User: The target is NADH dehydrogenase [ubiquinone] 1 alpha subcomplex subunit 2: MAASKAAAKFGAHLKELRLHLCQKSSESAGVREFITKHYPSLKASNPTLPVLIRECSGVQPKLYARYAFGKESHVPLAGMTADQVLAAVGQIAQKTV

The starting antibody Fv is: VH: QVELVQSGAEVKKPGESLKISCKGSGYTFTKYTIGWVRQAPGKGLEWMGEINLDYGFTEYSPSFQGQVTISADKSISTAYLQWSSLKASDTAMYYCARRLGDTYALGYWGQGTLVTVSS VL: DIALTQPASVSGSPGQSITISCTGTSSKGIPFFMVSWYQQHPGKAPKLMIYEVRRRPSGVSNRFSGSKSGNTASLTISGLQAEDEADYYCSSYIVIVDVMVFGGGTKLTVL

Here is the predicted structure of the unmutated complex.
């Protein structure tokens, strides 16, 4: 039911996603919920895509995407809900470089 | 300390070419994107485009694509904005600006270069 | 095709709080994730006051704060002072197309 957008299969242009968060901060609460609620479906739809989840105390949550030729983009995630984090992932992961 | 120093004011005639410069110091020049922002007299800020010096990518606002060339010389830590044929409507203040850290925000600004194009 | 709309002017008296709005519209429904605010005094280069919606760079007074609800961002200046009289621009970087846009600017007058 909640998996409709998380079922998206991203193209080969996307080389890596990195997700930074704080385990405890309120600013990362939506990212923590995203990992529980949406990430399993997203990973199942993209089994070979490297997704690095990095936790550091006090860090501002951010999502990074690396594309062909080393190009990168990011989206700050502070204060987002889990559904908003999912939407940001969809936008940045499907960006054409 | 991060500093961006732009070339001096220019008075030009329509049809002339022009290349203005922005020299960065106090940081590793190739690690940060440099953007160019235009401000016509009495008007607001307009983003023209940017150059990522690490990977060499250039992005242009759709409004300025094909109108100017953004480039850099890494050996002298200098970015450039260039016209092949100036128009009177190019009369404006031009700022270079560098991103704040790894954000998209423009945290450091040059002093501006006034370009006046008149017959 | 993303536009940021600001009021042309706002005014306030010393000591008051004022808020400047910035509303984003897109014909394609692209959401706005990040907003920055710039202050510009006459004849001077812009200065970054707020980035990533609510963050202040080093050296910016805590009288300046930012927020966002839906597609409308706000800059709030508390304890208004005469030197706050300037033009204020909101900005967003649209990651999917790698384009920065500025709002039209708001002239703040301190009466």
């Amino acid at each position: 039911m909640a998996a409709s957008k998380a079922a998206a299969k991203f193209g080969a242009h996307l080389k890596e996603l990195r997700l930074h968060l704080c385990q405890k901060s309120s600013e990362s609460a939506g990212v923590r919920e995203f990992i529980t609620k949406h990430y399993p479906s997203l990973k199942a739809s993209n089994p070979t895509l490297p997704v690095l989840i990095r936790e550091c105390s006090g860090v501002q949550p951010k999502l990074y995407a690396r594309y062909a030729f080393g190009k990168e983009s990011h989206v700050p995630l502070a204060g987002m809900t889990a559904d908003q984090v999912l939407a940001a992932v969809g936008q940045i992961a499907q960006k054409t470089v | 300390q991060v500093e961006l120093v732009q070339s001096g004011a220019e008075v030009k005639k329509p049809g002339e070419s022009l290349k203005i410069s922005c020299k960065g110091s106090g940081y590793t020049f190739t690690k940060y994107t440099i953007g160019w922002v235009r401000q016509a007299p009495g008007k607001g800020l307009e983003w023209m485009g940017e150059i990522n010096l690490d990977y060499g990518f250039t992005e242009y606002s759709p409004s300025f694509q094909g109108q100017v060339t953004i480039s850099a010389d890494k050996s002298i830590s200098t970015a450039y904005l260039q016209w092949s044929s100036l128009k009177a409507s190019d009369t404006a203040m031009y700022y270079c600006a560098r991103r704040l850290g790894d954000t998209y925000a423009l945290g450091y600004w040059g002093q501006g270069t006034l370009v006046t194009v008149s017959s | 095709d993303i536009a940021l709309t600001q009021p042309a002017s706002v005014s306030g008296s010393p000591g008051q709080s004022i808020t400047i709005s910035c509303t984003g519209t897109s014909s394609k429904g692209i959401p706005f994730f990040m907003v920055s605010w710039y202050q510009q005094h006459p004849g001077k280069a812009p200065k970054l006051m707020i980035y990533e919606v609510r963050r202040r760079p080093s050296g910016v007074s805590n009288r300046f704060s930012g927020s966002k609800s839906g597609n409308t961002a706000s800059l709030t200046i508390s304890g208004l002072q005469a030197e706050d009289e300037a033009d204020y621009y909101c900005s967003s970087y649209i990651v999917i197309v790698d384009v920065m846009v500025f709002g039209g600017g708001t002239k703040l007058t301190v009466l």

Where does it sit on the target?

Reply: It covers the strands around target K62, Y64 and G70 to P76, reaching out to E27, Q60, M80, Q91 and K95. Numbering is sequential along each chain; binder residues carry VH or VL, and all others are the target's. Every structure and binding verdict here is predicted from a modelled interface, not measured.

User: What does VL F33N do?

Reply: Predicted binding is stronger, and this variant becomes the running best. In CDR-L1, the phenylalanine rests against V75 and M80, whereas the asparagine only grazes P76 and A78. A smaller, polar residue may suit this strand end, though the contacts alone don't explain the gain.

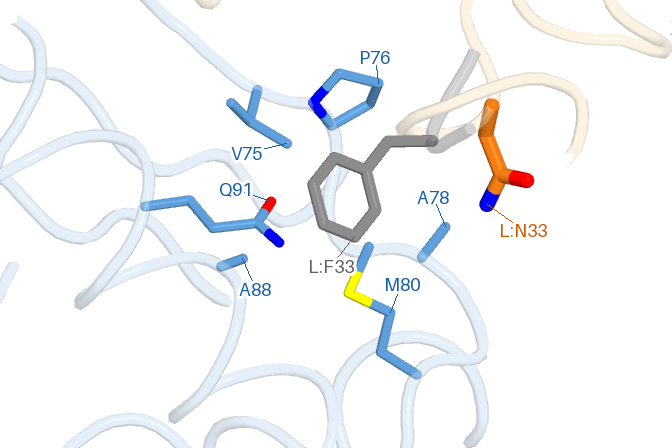
VL F33N near target V75, P76, A78 and M80, with the old side chain gray, the new one orange and target residues blue. Only one of the repeated predictions is pictured each time, with dashes for its possible hydrogen bonds; the text goes by what most predictions agree on, which may be fewer bonds.

User: With that kept, what about VL D98S?

Reply: The design is far less likely to bind, by the model, so the swap is dropped. The CDR-L3 aspartate forms salt bridges with K71 and K95. The variant cannot be placed reliably, leaving its contacts unknown, but a neutral serine presumably cannot replace a negative charge between two lysines.

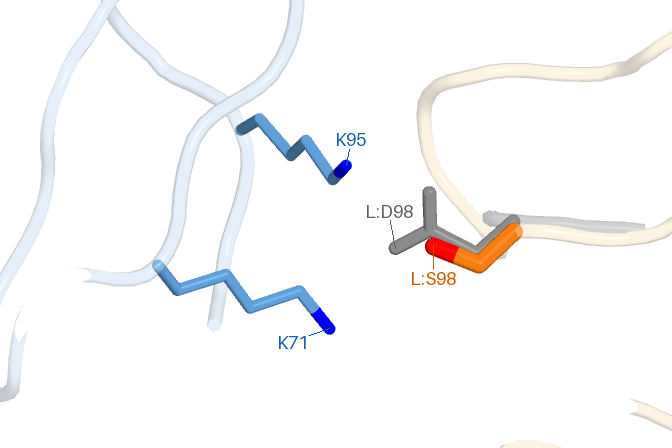
VL D98S laid onto the earlier design's pose, beside target K71 and K95.

User: How does VH G101E fare?

Reply: It strengthens predicted binding and joins the running best. Neither residue at this CDR-H3 position keeps a steady hold on the target. Elsewhere, VL R55 regains its starting salt bridge to E27 and hydrogen bond to Q60. The benefit may be indirect, perhaps because replacing glycine restrains the loop.

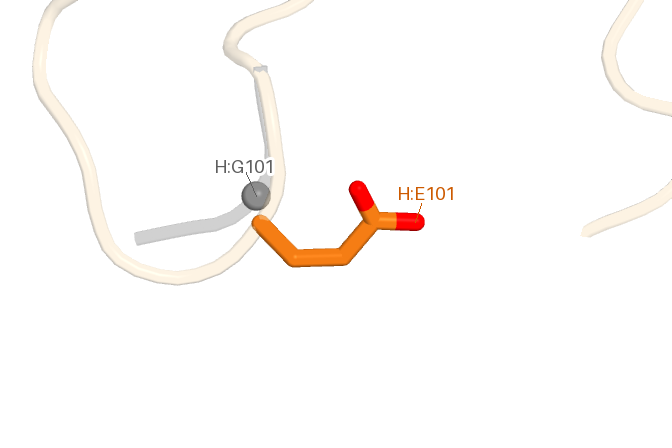
VH G101E, with no target residue near enough to draw.

User: And VH D102I + VL N33F?

Reply: Predicted binding is far weaker, and neither swap is kept. The CDR-H3 aspartate has a salt bridge to K62 and a hydrogen bond to Y64. Isoleucine loses both, retaining the backbone bond to K62 and the packing against Y64. VL F33 finds no lasting contact, and the VL M34 contact with V75 and VL R55 bridge to E27 disappear. Removing the acid is a plausible cause, but the pair also undoes an earlier gain.

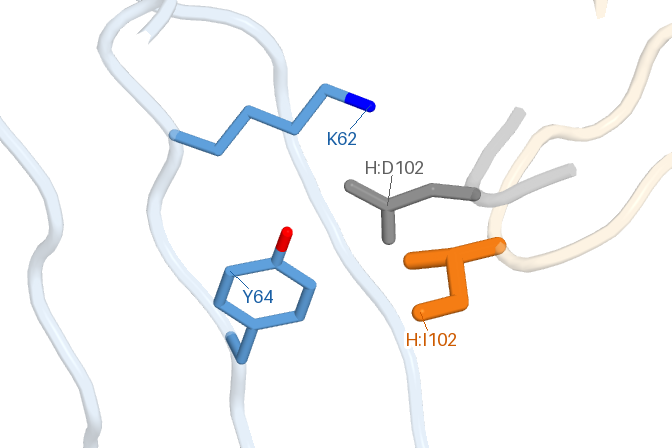
VH D102I beside target K62 and Y64.

User: What happens with VH Y55N?

Reply: Predicted binding is about the same, so the running best stands. The CDR-H2 tyrosine lies against G70, while asparagine hydrogen-bonds to that residue's backbone. One contact seems to substitute for the other.

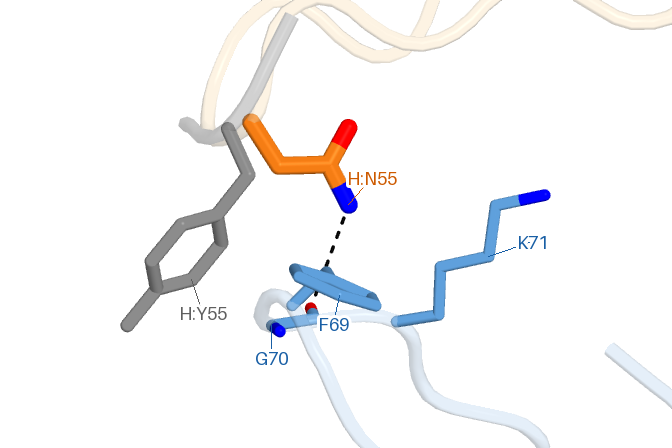
VH Y55N next to target F69, G70 and K71.

User: What about VL G29F + VL M34T?

Reply: By the model, this variant is more likely to bind, and both CDR-L1 swaps carry forward. VL position 29 has no steady contact before or after. Threonine keeps the methionine's contact with P76 but gives up V75, and neighbouring VL N33 now sits against P76 and hydrogen-bonds to its backbone. Meanwhile VL R55 loses its bonds to E27 and Q60 and ends up near the positive K62. A better-seated CDR-L1 may outweigh that, but neither swap can take the credit alone.

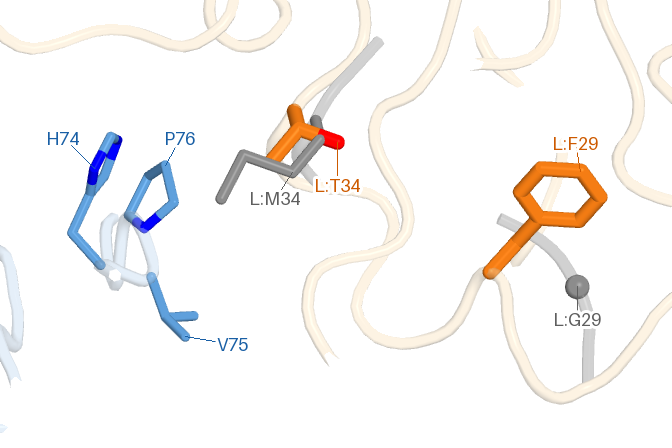
VL G29F + VL M34T with target H74, V75 and P76.

User: From there, what does VL N33T give?

Reply: There is little change in predicted binding, and asparagine stays. In the running best it hydrogen-bonds to the backbones of P76 and A78. Threonine, also small and polar, keeps the bond and packing at P76. The A78 bond and the VL I96 contact with K95 go, apparently at little cost.

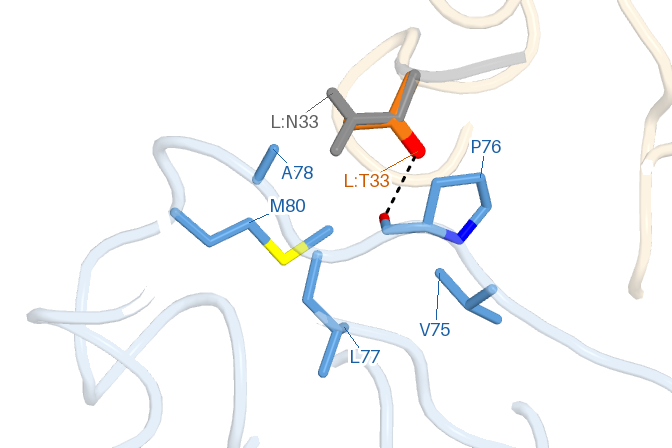
VL N33T alongside target P76, L77 and A78.

User: How about VH Y55E?

Reply: The model finds it about as likely to bind, so it is not adopted. Glutamate lies against G70 and K71 as the tyrosine does, and adds a hydrogen bond to the E72 backbone. Together with the asparagine variant, this suggests the position does not need a ring.

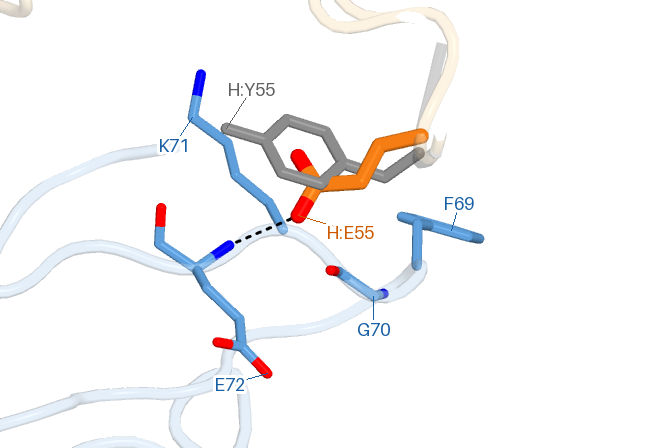
VH Y55E near target G70, K71 and E72.

User: What comes of VH Y104S + VL N33W?

Reply: Predicted binding weakens, and the running best is unchanged. The CDR-H3 tyrosine leans on H74 and hydrogen-bonds to its backbone, whereas serine hardly reaches it. Tryptophan exchanges the asparagine's backbone bonds for contact with G79 and M80, and VH Y55 gains a hydrogen bond to E72. Both swaps remove bonds to the target backbone, so either could be responsible.

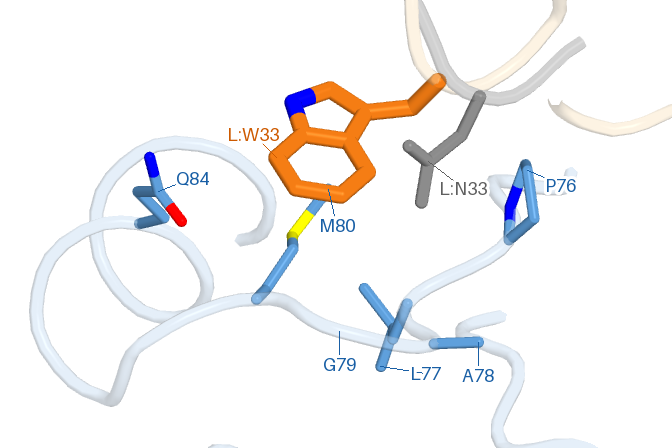
VL N33W beside target P76, A78, G79 and M80.

User: And VL R55Q?

Reply: Predicted binding holds level, and arginine remains. In CDR-L2, both residues touch Q60, and glutamine removes the positive charge near K62. The VL I96 contact with K95 also lapses. Easing the repulsion brings no clear benefit, which suggests it is a minor burden.

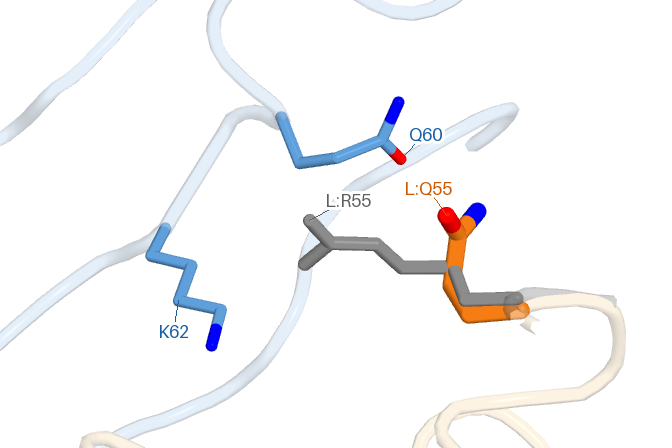
VL R55Q with target Q60 and K62.

User: What does VL F29G + VL N33L do?

Reply: It makes the design less likely to bind, by the model, and is set aside. Leucine touches M80, but its side chain cannot hydrogen-bond to P76 or A78. VL T34 loses P76, while VL P31 meets Q91. VL position 29 has no steady contact either way, though glycine could loosen the loop. The two effects cannot be separated.

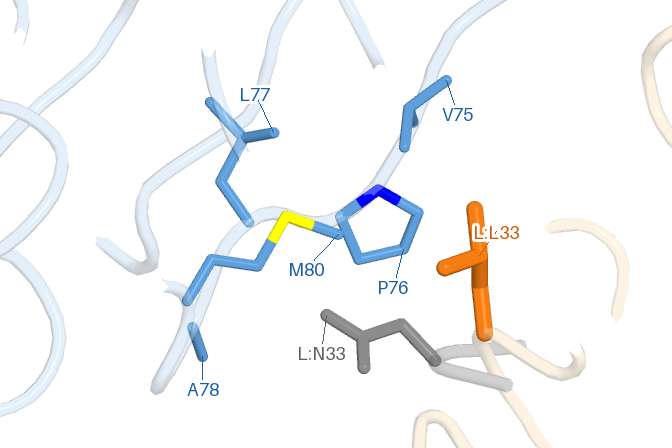
VL N33L near target P76, A78 and M80.

User: How does VH Y104V compare?

Reply: Predicted binding is much weaker, so tyrosine is retained. Valine only brushes H74 and makes no bond to its backbone. VL V95 gains contact with V75, and VH Y55 loses K71. As a lone swap, this points to the tyrosine's reach and hydrogen bonding as important, consistent with the earlier pair containing serine.

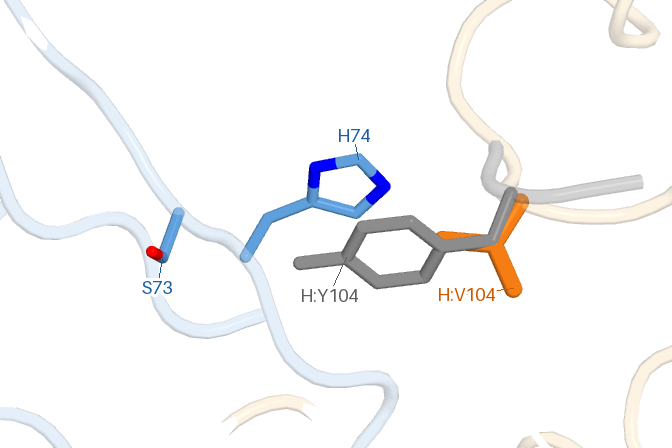
VH Y104V next to target S73 and H74.

User: What about VL N33F by itself?

Reply: Predicted binding is essentially unchanged, and the running best stays. Phenylalanine gives up the bonds to P76 and A78 and rests on M80, while VL I96 loses K95. VL F29 now settles against M80, Q84 and A87. That added packing may compensate, which would explain why asparagine outranks phenylalanine in the starting design, where VL position 29 is glycine.

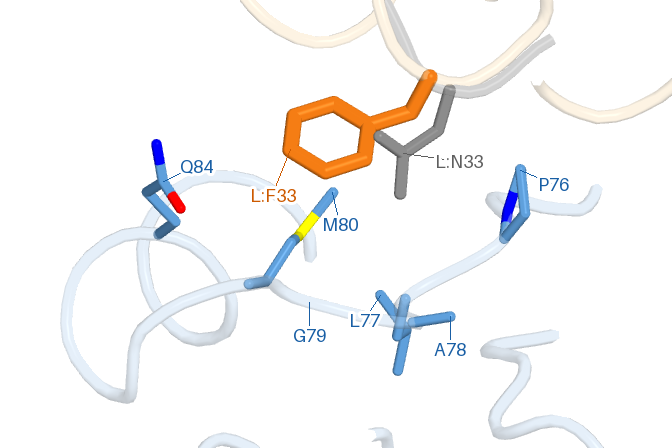
VL N33F with target P76, A78, M80 and Q84.

User: And VL P31L?

Reply: The variant is about equally likely to bind, by the model, and is not carried forward. The CDR-L1 proline touches M80, while leucine has no consistent partner, so that contact appears dispensable.

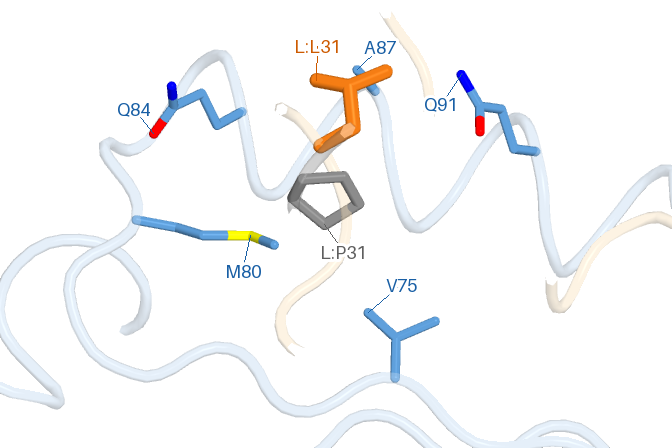
VL P31L near target V75, M80, A87 and Q91.

User: What happens with VH D102N + VL N33P?

Reply: The pair gives weaker predicted binding and is dropped. VH N102 keeps the backbone bond to K62 but loses the salt bridge and the Y64 contacts. Proline touches P76 and M80 without the earlier hydrogen bonds. VL F32 gains V75, A88 and Q91, and VH Y55 loses K71. The missing charge is again a likely contributor, though it is not isolated.

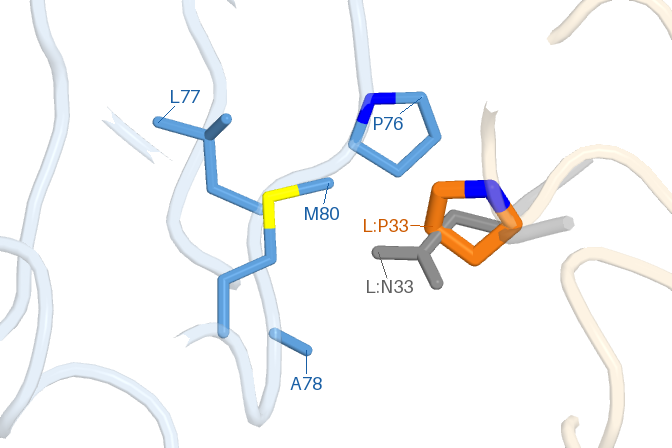
VL N33P beside target P76, A78 and M80.

User: What does VL V95E give?

Reply: Predicted binding is far weaker, and valine stays. This CDR-L3 residue hydrogen-bonds to K95 through its own backbone. Glutamate could in principle do the same, but the variant has no trustworthy placement, so the cause is uncertain. A second acid close to VL D98 may disturb the loop.

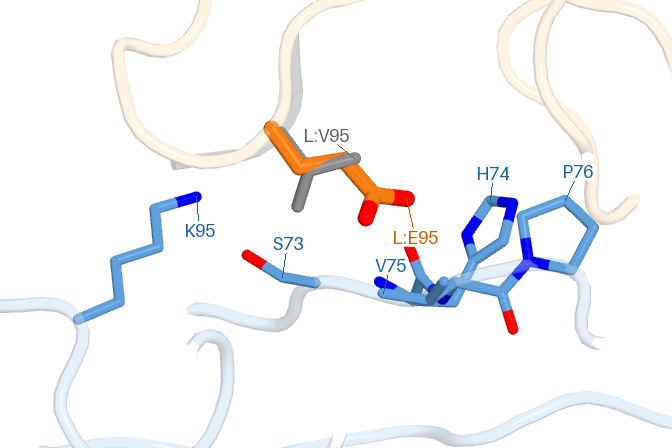
VL V95E laid onto the earlier design's pose, with target S73, H74, V75, P76 and K95.

User: Which design is best overall?

Reply: It is the one carrying VH G101E + VL G29F + VL F33N + VL M34T. Its predicted binding is far stronger than the start's, and its interface is modelled with confidence.

Its sequence is: VH: QVELVQSGAEVKKPGESLKISCKGSGYTFTKYTIGWVRQAPGKGLEWMGEINLDYGFTEYSPSFQGQVTISADKSISTAYLQWSSLKASDTAMYYCARRLEDTYALGYWGQGTLVTVSS VL: DIALTQPASVSGSPGQSITISCTGTSSKFIPFNTVSWYQQHPGKAPKLMIYEVRRRPSGVSNRFSGSKSGNTASLTISGLQAEDEADYYCSSYIVIVDVMVFGGGTKLTVL

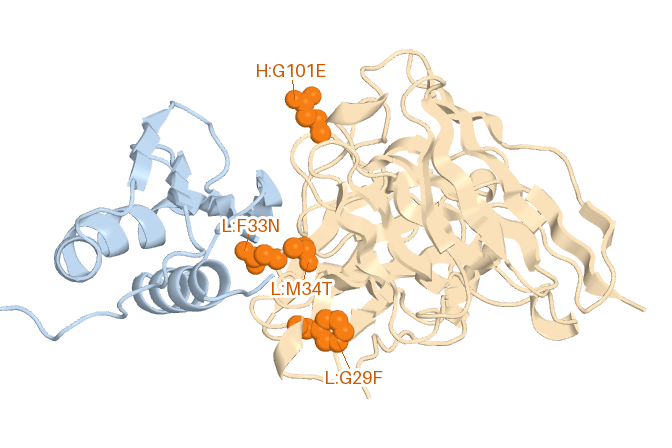
The final complex, with the target pale blue, the binder pale orange and side chains that differ from the start as orange spheres.

User: So what does this target want from a binder?

Reply: The predictions favor acids facing its lysines. The clearest case is VL D98, between K71 and K95. VH D102 at K62 and Y64 also looks important, though it changes only in paired swaps. VH E59 and VL E52 bridge to K71 and K62 respectively, but no variant tests them. At H74, the model favors the long, hydrogen-bonding aromatic side chain of VH Y104.

Near P76, it favors a small polar residue at VL position 33, asparagine or threonine, together with VL F29 and VL T34; phenylalanine is also tolerated at that position in this setting. Glutamate is preferred to glycine at VH position 101, even without direct contact. VH position 55 and VL positions 31 and 55 accept the swaps tried with little effect.

The predictions argue against neutralizing VL D98 or VH D102, shrinking VH Y104, or putting glutamate at VL position 95. An acid seems to help where its side chain can pair with a lysine, and merely being near one is not enough.